The target is a serine hydrolase family protein from Sinorhizobium.

Target sequence: MAKTLIVPGLFGSGEGHWQRHWLADHLGAAIVEQEDWNRPTLARWRAALEAEIARHETVDLVAHSLGSVLVAALADRALAKRVRSALLVAPCDLDETERLHPGAIDFGVMPNLVLPFPSLIVGSLNDPYMPFDRLKPLSGTWGSGLVDLGHAGHINVASGFGRWAHGYDLLKVLNGMGRLKPQAPATRKNPGSLSVVDTDTRQTLPQLPSSRPEGVKSSSPR

Starting nanobody (VHH) binder: QVQLVESGGGLVQAGGSLRLSCAASGITLSDSISAWYRQDPGKQRALVARITNYGSTLYDDSVKGRFTISRDNAKNTVHLQMNSLKPEDTAVYYCNALSLEYAKNYWGQGTQVTVSS

Here is the predicted structure of the unmutated complex.
């Protein structure tokens, strides 16, 4: 059985957030802990996500906001092959997030690779963190399905998404999506050297950080 | 009742072209994720091409550049244009629609494509 991992965004997911309710509803689900919910960097957050993925043969990812962007940043990582599926709720635009929270995040540029696992984006027509005009092309870039919930804000507690029981139907949609065969690696054939892309299937057991500090407390406004 | 009906399969010589069509009733393909799968003799069904409800497409490496998936929302049909066909493309091809409304997969009956050398 695949392990369900909950992947919160900037400031974490506090009490009342649908991710906390879903964590309680899914037997054996776990939250991916981050050392600092308030000062995310791609390097630290991806290392923590990868360390958690490495503990399981197969995972399903349920992400929100910056957590959805973090999951997309797995596209070229060896451990992406352990991801069975990803629900990507309200991914944030990194430029809009920087504008709204100056200096809070260090995530570089939006991930721009096709995801090697089935994924479904759940978006909102009036998300202050992501203009829908930017979300639509992003779904094509990632190779994700896209469902909008109308005017649902950032799909958080503040926009009325506490328990969000109807969101479970979107997991059914995601579970119905097919997976492409693993692609042959694009290789530059130099004897004696391998690219990271070239070694993905043979190097599926990376040595991730063996331990990390427990993450800081989640905060509710996200 | 939901129905997907494929057409356009058949026998063709290598290098030739075929256009598969899939007509849907009981669901709206513009509100679905549609796909074509193939089943090679003795193997499991494999995804060939997918088109999302917003029109983004995804292809298996073996067909990229040769096959094109498209959807006609007015006719409620999805198509697979298959060019530069090879004997390795010989398979039963299935239309698939994942309805966002019903959260359920629907399948056609399959259409045989045979590419002779």
């Amino acid at each position: 059985m695949a392990k369900t991992l909950i992947v919160p965004g900037l400031f974490g997911s506090g009490e009342g957030h649908w991710q906390r309710h879903w964590l309680a509803d899914h037997l054996g689900a776990a939250i991916v802990e981050q050392e600092d919910w308030n000062r995310p960097t791609l390097a630290r957050w991806r290392a923590a996500l990868e360390a958690e993925i490495a503990r399981h043969e197969t995972v399903d990812l349920v992400a929100h906001s910056l957590g959805s962007v973090l999951v997309a940043a797995l596209a070229d990582r060896a451990l992406a092959k352990r991801v069975r599926s990803a629900l990507l709720v309200a991914p944030c635009d990194l430029d809009e997030t920087e504008r709204l929270h100056p200096g809070a995040i260090d995530f570089g540029v939006m991930p721009n690779l096709v995801l090697p696992f089935p994924s479904l984006i759940v978006g909102s027509l009036n998300d202050p963190y992501m203009p829908f005009d930017r979300l639509k092309p992003l779904s094509g870039t990632w190779g994700s399905g896209l469902v909008d919930l109308g005017h649902a804000g950032h799909i958080n507690v503040a926009s009325g998404f506490g328990r969000w029981a109807h969101g479970y139907d979107l997991l059914k949609v995601l579970n119905g999506m097919g997976r492409l065969k693993p692609q042959a690696p694009a290789t530059r054939k130099n004897p004696g050297s391998l690219s990271v892309v070239d070694t993905d299937t043979r190097q599926t057991l990376p040595q991730l950080p063996s331990s990390r500090p427990e993450g800081v407390k989640s905060s509710s406004p996200r | 009742q939901v129905q997907l009906v494929e057409s356009g399969g058949g026998l063709v010589q290598a290098g030739g072209s075929l256009r598969l069509s899939c007509a849907a009733s009981g669901i709206t393909l513009s509100d679905s994720i549609s796909a074509w799968y193939r089943q090679d003799p003795g193997k499991q069904r494999a995804l060939v091409a997918r088109i999302t409800n917003y029109g983004s497409t995804l292809y298996d490496d073996s067909v990229k550049g040769r096959f094109t998936i498209s959807r006609d929302n007015a006719k409620n049909t999805v198509h697979l244009q298959m060019n530069s066909l090879k004997p390795e493309d010989t398979a039963v091809y299935y239309c698939n629609a994942l309805s966002l409304e019903y959260a359920k997969n629907y399948w056609g009956q399959g259409t045989q494509v045979t590419v002779s050398s």

All structures and binding outcomes here are computed predictions, and nothing has been measured.

Candidate 1 changes G to H at position 55 and S to A at position 56, both in CDR2. With these edits, the binder is expected to bind more tightly. S56 only grazes target S139 and G140, whereas A56 rests against G140, where a methyl group may suit the exposed backbone. Position 55 has no lasting contact either way. The pose shifts, bringing binder K64 near the like-charged target R188. Neither edit can be credited alone, and both enter the baseline.

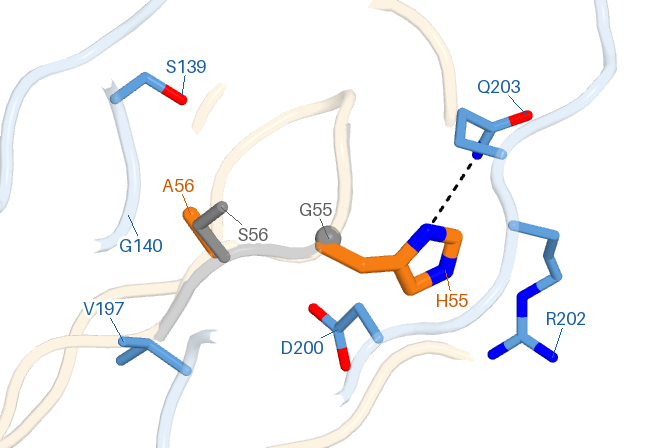
G to H at position 55 and S to A at position 56, with old side chains gray, new ones orange, and target residues, including S139 and G140, blue. Throughout, dashed lines are the polar contacts of just the one model drawn; only those that persist from model to model count as bonds in the text.

Candidate 2 changes Y to S at position 54 in CDR2 and L to F at position 98 in CDR3. Predicted effect: strongly affinity-reducing. In the baseline, Y54 lies against target K136 and L146, and L98 against target V173, G176 and M177. The candidate cannot be placed reliably, so lost surface at 54 and crowding at 98 are only guesses. The baseline stays.

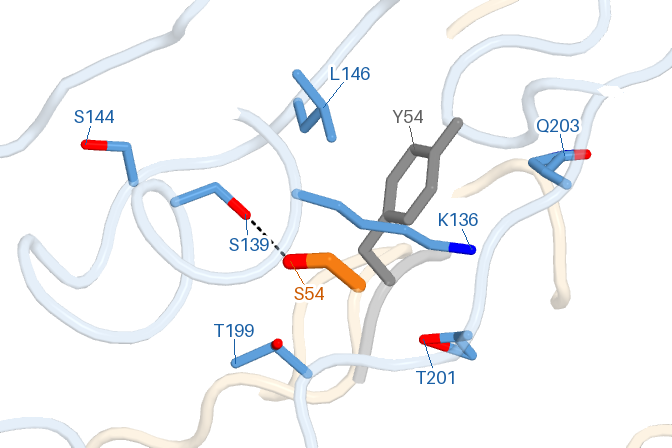
Y to S at position 54, with nearby target residues including K136, S139 and L146.

Candidate 3 changes D to A at position 31 in CDR1 and A to K at position 56. The pair makes predicted binding much weaker. Position 31 stays out of steady contact, and K56 still meets target G140. As the pose shifts, binder L100 trades target V173 for L120. A long, charged lysine may fit poorly where alanine sat, but the contacts do not explain so large a drop. Both edits are discarded.

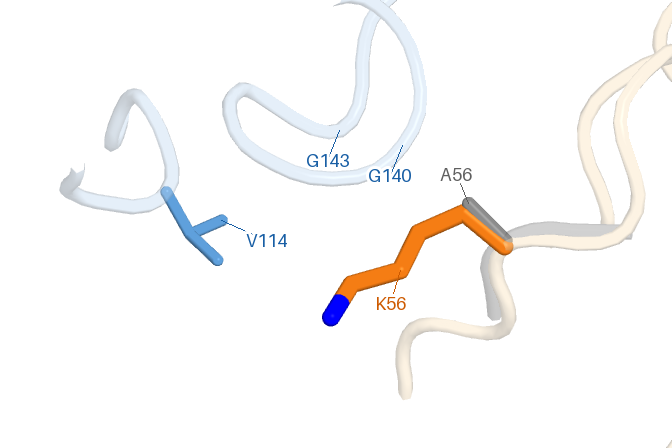
A to K at position 56, with target V114, G140 and G143.

Candidate 4 changes L to I at position 100 and A to E at position 103, both in CDR3. Flag on this pair: large predicted affinity loss. L100 sits against target V147 and V173, while A103 skims target D169, K172 and V173. No dependable pose emerges after the edits. Isoleucine branches closer to the backbone and may fit differently, and glutamate could repel target D169. The baseline is unchanged.

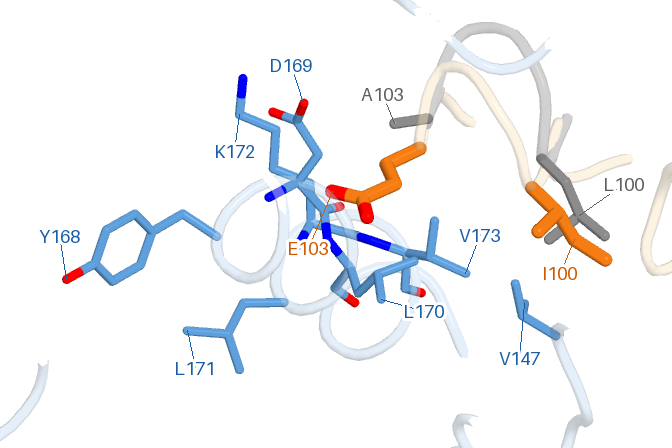
L to I at position 100 and A to E at position 103, with target residues including V147, D169, K172 and V173.

Candidate 5 changes Y to R at position 54. With this edit, the binder is expected to bind less tightly. Arginine keeps tyrosine's partners, target K136 and L146, but the pose moves. Binder L100 leaves target V173, and binder K64 draws away from target R188. The lost hydrophobic packing may outweigh any relief from charge repulsion. The baseline keeps Y54.

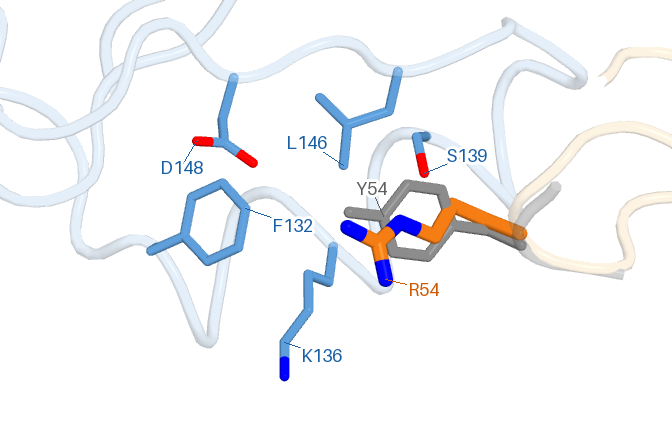
Y to R at position 54, with target F132, K136, S139, L146 and D148.

Candidate 6 changes R to K at position 50 in CDR2 and L to Q at position 98. The computed annotation is strongly affinity-reducing. R50 leans on target M177 and hydrogen-bonds to the target G178 backbone, while L98 covers target V173, G176 and M177. The new pose is too uncertain to read. The shorter lysine may miss that bond, and glutamine would put a polar amide on a largely nonpolar patch. Neither edit is kept.

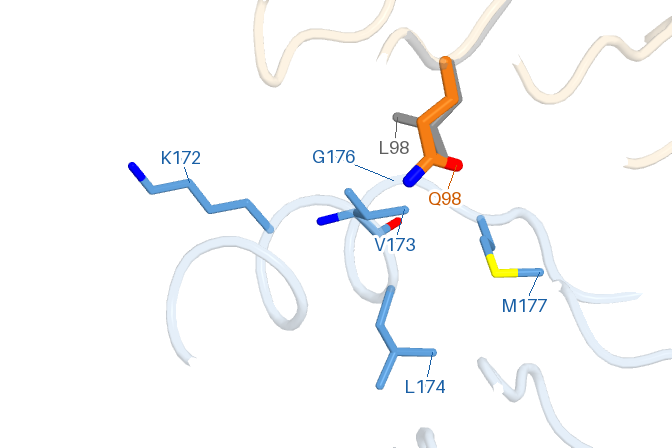
L to Q at position 98, with target residues including V173, G176 and M177.

Candidate 7 changes Y to R at position 54 and L to F at position 58, both in CDR2. Together they make predicted binding stronger. L58 reaches only target L180, but F58 also covers V114 and G143. R54 adds target S139 to K136 and L146. The shifted pose separates binder K64 from target R188 and binder L100 from target V173, and breaks binder N105's hydrogen bond to the target G176 backbone. Since R54 alone is unfavorable, F58 makes the difference in this pairing, probably through its broader nonpolar face. Both edits join the baseline.

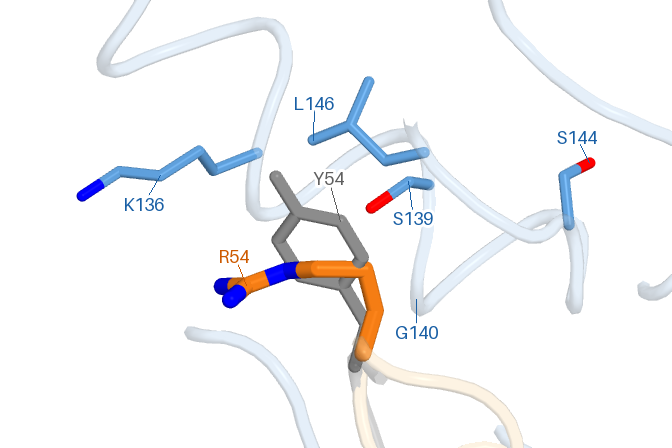
Y to R at position 54, with target K136, S139, G140, S144 and L146.

Candidate 8 changes R to K at position 50 and F to L at position 58. The pair is flagged for a large loss of predicted affinity. At stake are R50's hold on target M177 and G178, and F58's on target V114, G143 and L180. No trustworthy pose results. Both K50 candidates fare this way, suggesting that positive charge alone cannot replace arginine, though neither isolates the edit. The baseline stands.

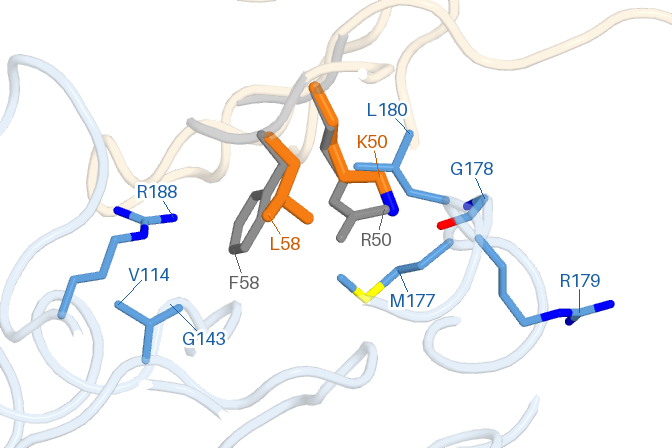
R to K at position 50 and F to L at position 58, with target residues including V114, G143, M177, G178 and L180.

Candidate 9 changes L to M at position 98. With methionine there, the binder is expected to bind far less tightly. M98 retains target V173 and M177 but loses G176, and the pose shifts. Both side chains are hydrophobic, so this patch seems to need leucine's compact, branched shape as well. L98 stays.

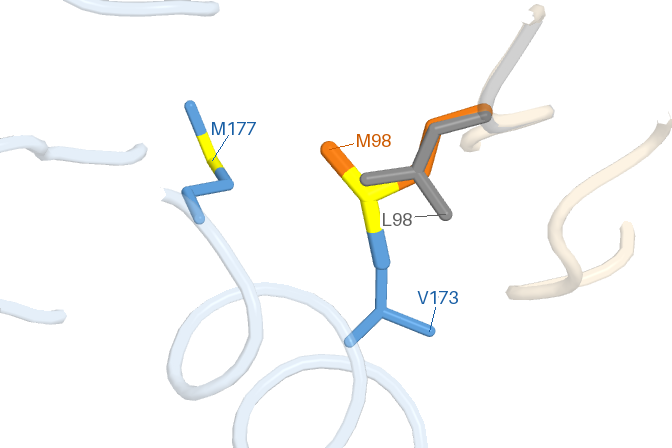
L to M at position 98, with target V173 and M177.

Candidate 10 changes E to K at position 101 in CDR3. Predicted effect: affinity-enhancing. Neither side chain touches the target consistently, so contacts do not explain the gain. The charge reversal might act at longer range or alter the loop's conformation. K101 is carried forward.

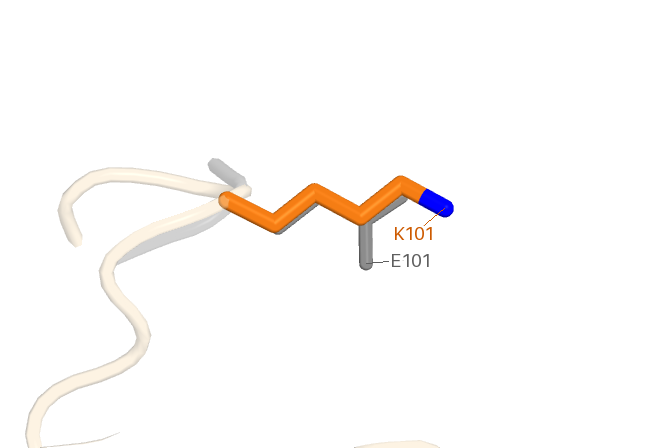
E to K at position 101, with no target residue near enough to draw.

Candidate 11 changes S to D at position 99 and N to I at position 105, both in CDR3. These edits make modelled binding stronger. Position 99 brushes target V173 before and after. N105 grazes target G176, and I105 extends that light contact to K172 and V173. In the adjusted pose, binder I33 gains target G145 and framework Y37 gains target G178, while binder R54 loses a hydrogen bond to target S139. The benefit may come from this reseating as much as from either side chain. Both edits enter the baseline.

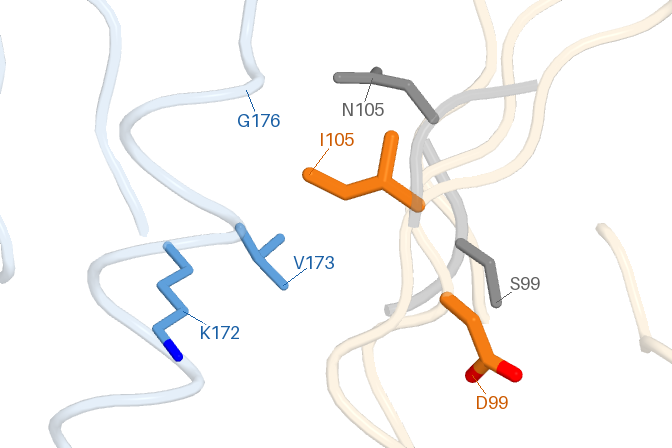
S to D at position 99 and N to I at position 105, with target K172, V173 and G176.

Candidate 12 changes I to D at position 105. Flag on this edit: predicted affinity loss. Aspartate gives up isoleucine's light contacts with target K172, V173 and G176, and the pose shifts so that binder I33 leaves target G145. Despite the nearby lysine, this spot appears to prefer a nonpolar group. I105 remains.

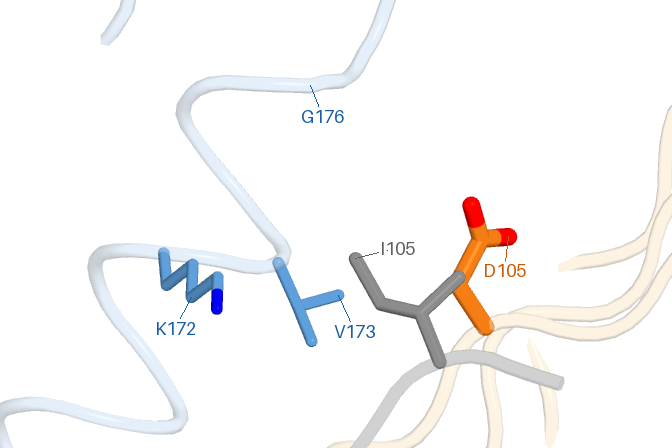
I to D at position 105, with target K172, V173 and G176.

Candidate 13 changes I to F at position 105. With phenylalanine, the binder is expected to bind about as tightly. Where isoleucine makes glancing contact, the ring settles onto target V173, G176 and M177. The pose shifts, with binder F58 gaining target L180 and binder A103 gaining target V173, but binder L98 losing target G176. These changes may offset one another. The baseline keeps I105.

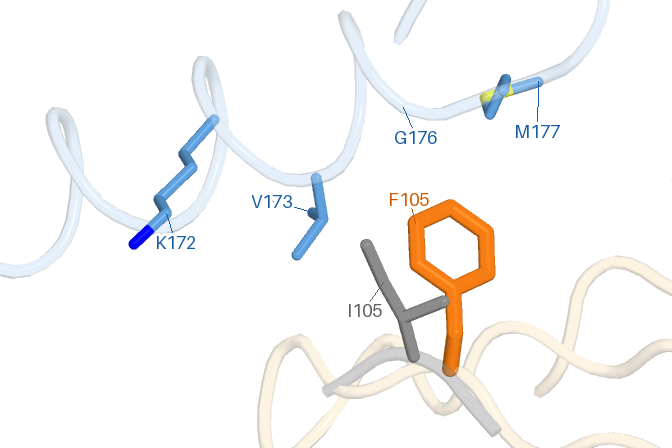
I to F at position 105, with target K172, V173, G176 and M177.

Candidate 14 changes F to M at position 58 and D to N at position 99. The computed annotation is affinity-reducing. F58 lies across target V114 and G143, whereas M58 meets only L180. N99 skims target V173 as D99 does, and binder R54 loses target S139. Removing the ring is the more visible explanation, although the lost charge at 99 may also matter. Both edits are dropped.

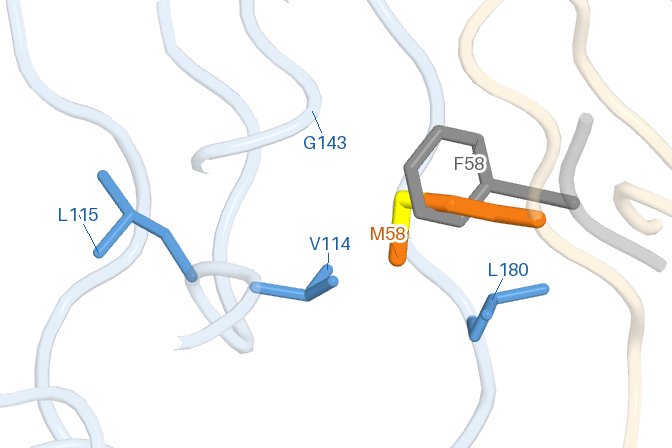
F to M at position 58, with target V114, L115, G143 and L180.

Candidate 15 changes F to Q at position 58 and L to Y at position 98. The pair makes predicted binding much weaker, and the binder takes a different pose. Q58 hydrogen-bonds to the target S119 backbone instead of covering V114 and G143. Y98 keeps target V173 but leaves G176 and M177, lying against D169 and L170 and hydrogen-bonding to H166 and D169. The new polar bonds apparently cannot repay the lost packing. The baseline is retained.

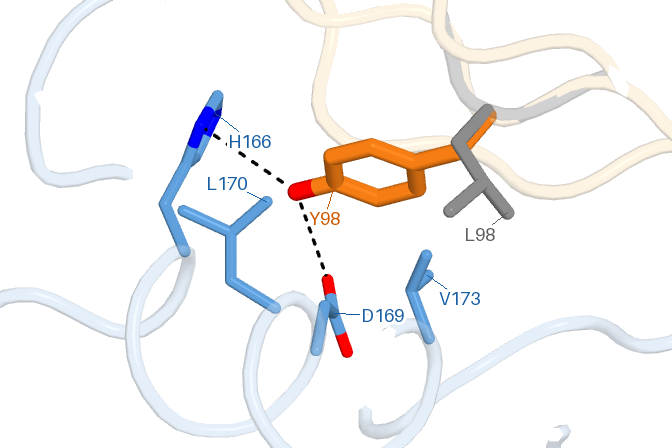
L to Y at position 98, with target H166, D169, L170 and V173.

The best design overall is candidate 11, predicted to bind far better than the start and modelled with a confident interface. It carries R54, H55, A56, F58, D99, K101 and I105.

Final sequence: QVQLVESGGGLVQAGGSLRLSCAASGITLSDSISAWYRQDPGKQRALVARITNRHATFYDDSVKGRFTISRDNAKNTVHLQMNSLKPEDTAVYYCNALDLKYAKIYWGQGTQVTVSS

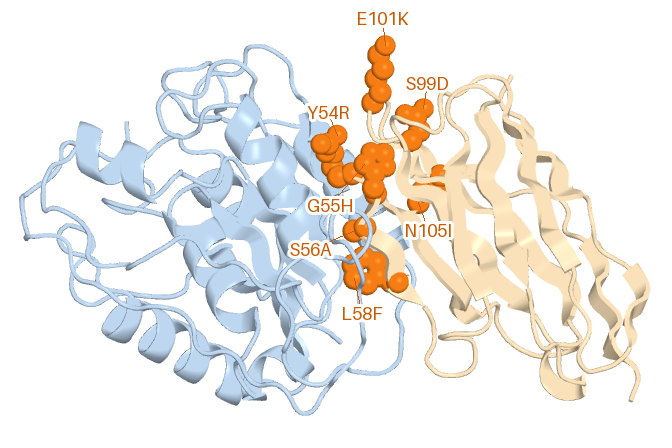
The final complex, with the target pale blue, the binder pale orange, and side chains that differ from the start as orange spheres.

Against this target, the predictions favor well-fitted nonpolar packing supported by hydrogen bonds to the target backbone. The clearest binder preferences are leucine at 98, on target V173, G176 and M177, and phenylalanine at 58, on target V114 and G143. Binder position 105 suits a hydrophobic residue, with isoleucine and phenylalanine about equal. Lysine is favored over glutamate at 101 for reasons the contacts leave open.

Paired edits give less direct support for arginine at binder position 50, bonded to the target G178 backbone, leucine at 100 on target L120 and V147, and small side chains at 56 and 103, which finish against target G143 and D169 respectively. Binder position 54 holds a large side chain against target K136 and L146, though arginine is part of a gain only alongside F58. Binder I33, Y37, L47, T52 and N53 complete the interface but remain untested.

The predictions argue against replacing binder L98, even with methionine, and against aspartate at 105. More tentatively, they disfavor shortening R50, removing the ring at 58, or placing long, charged side chains at 56 and 103.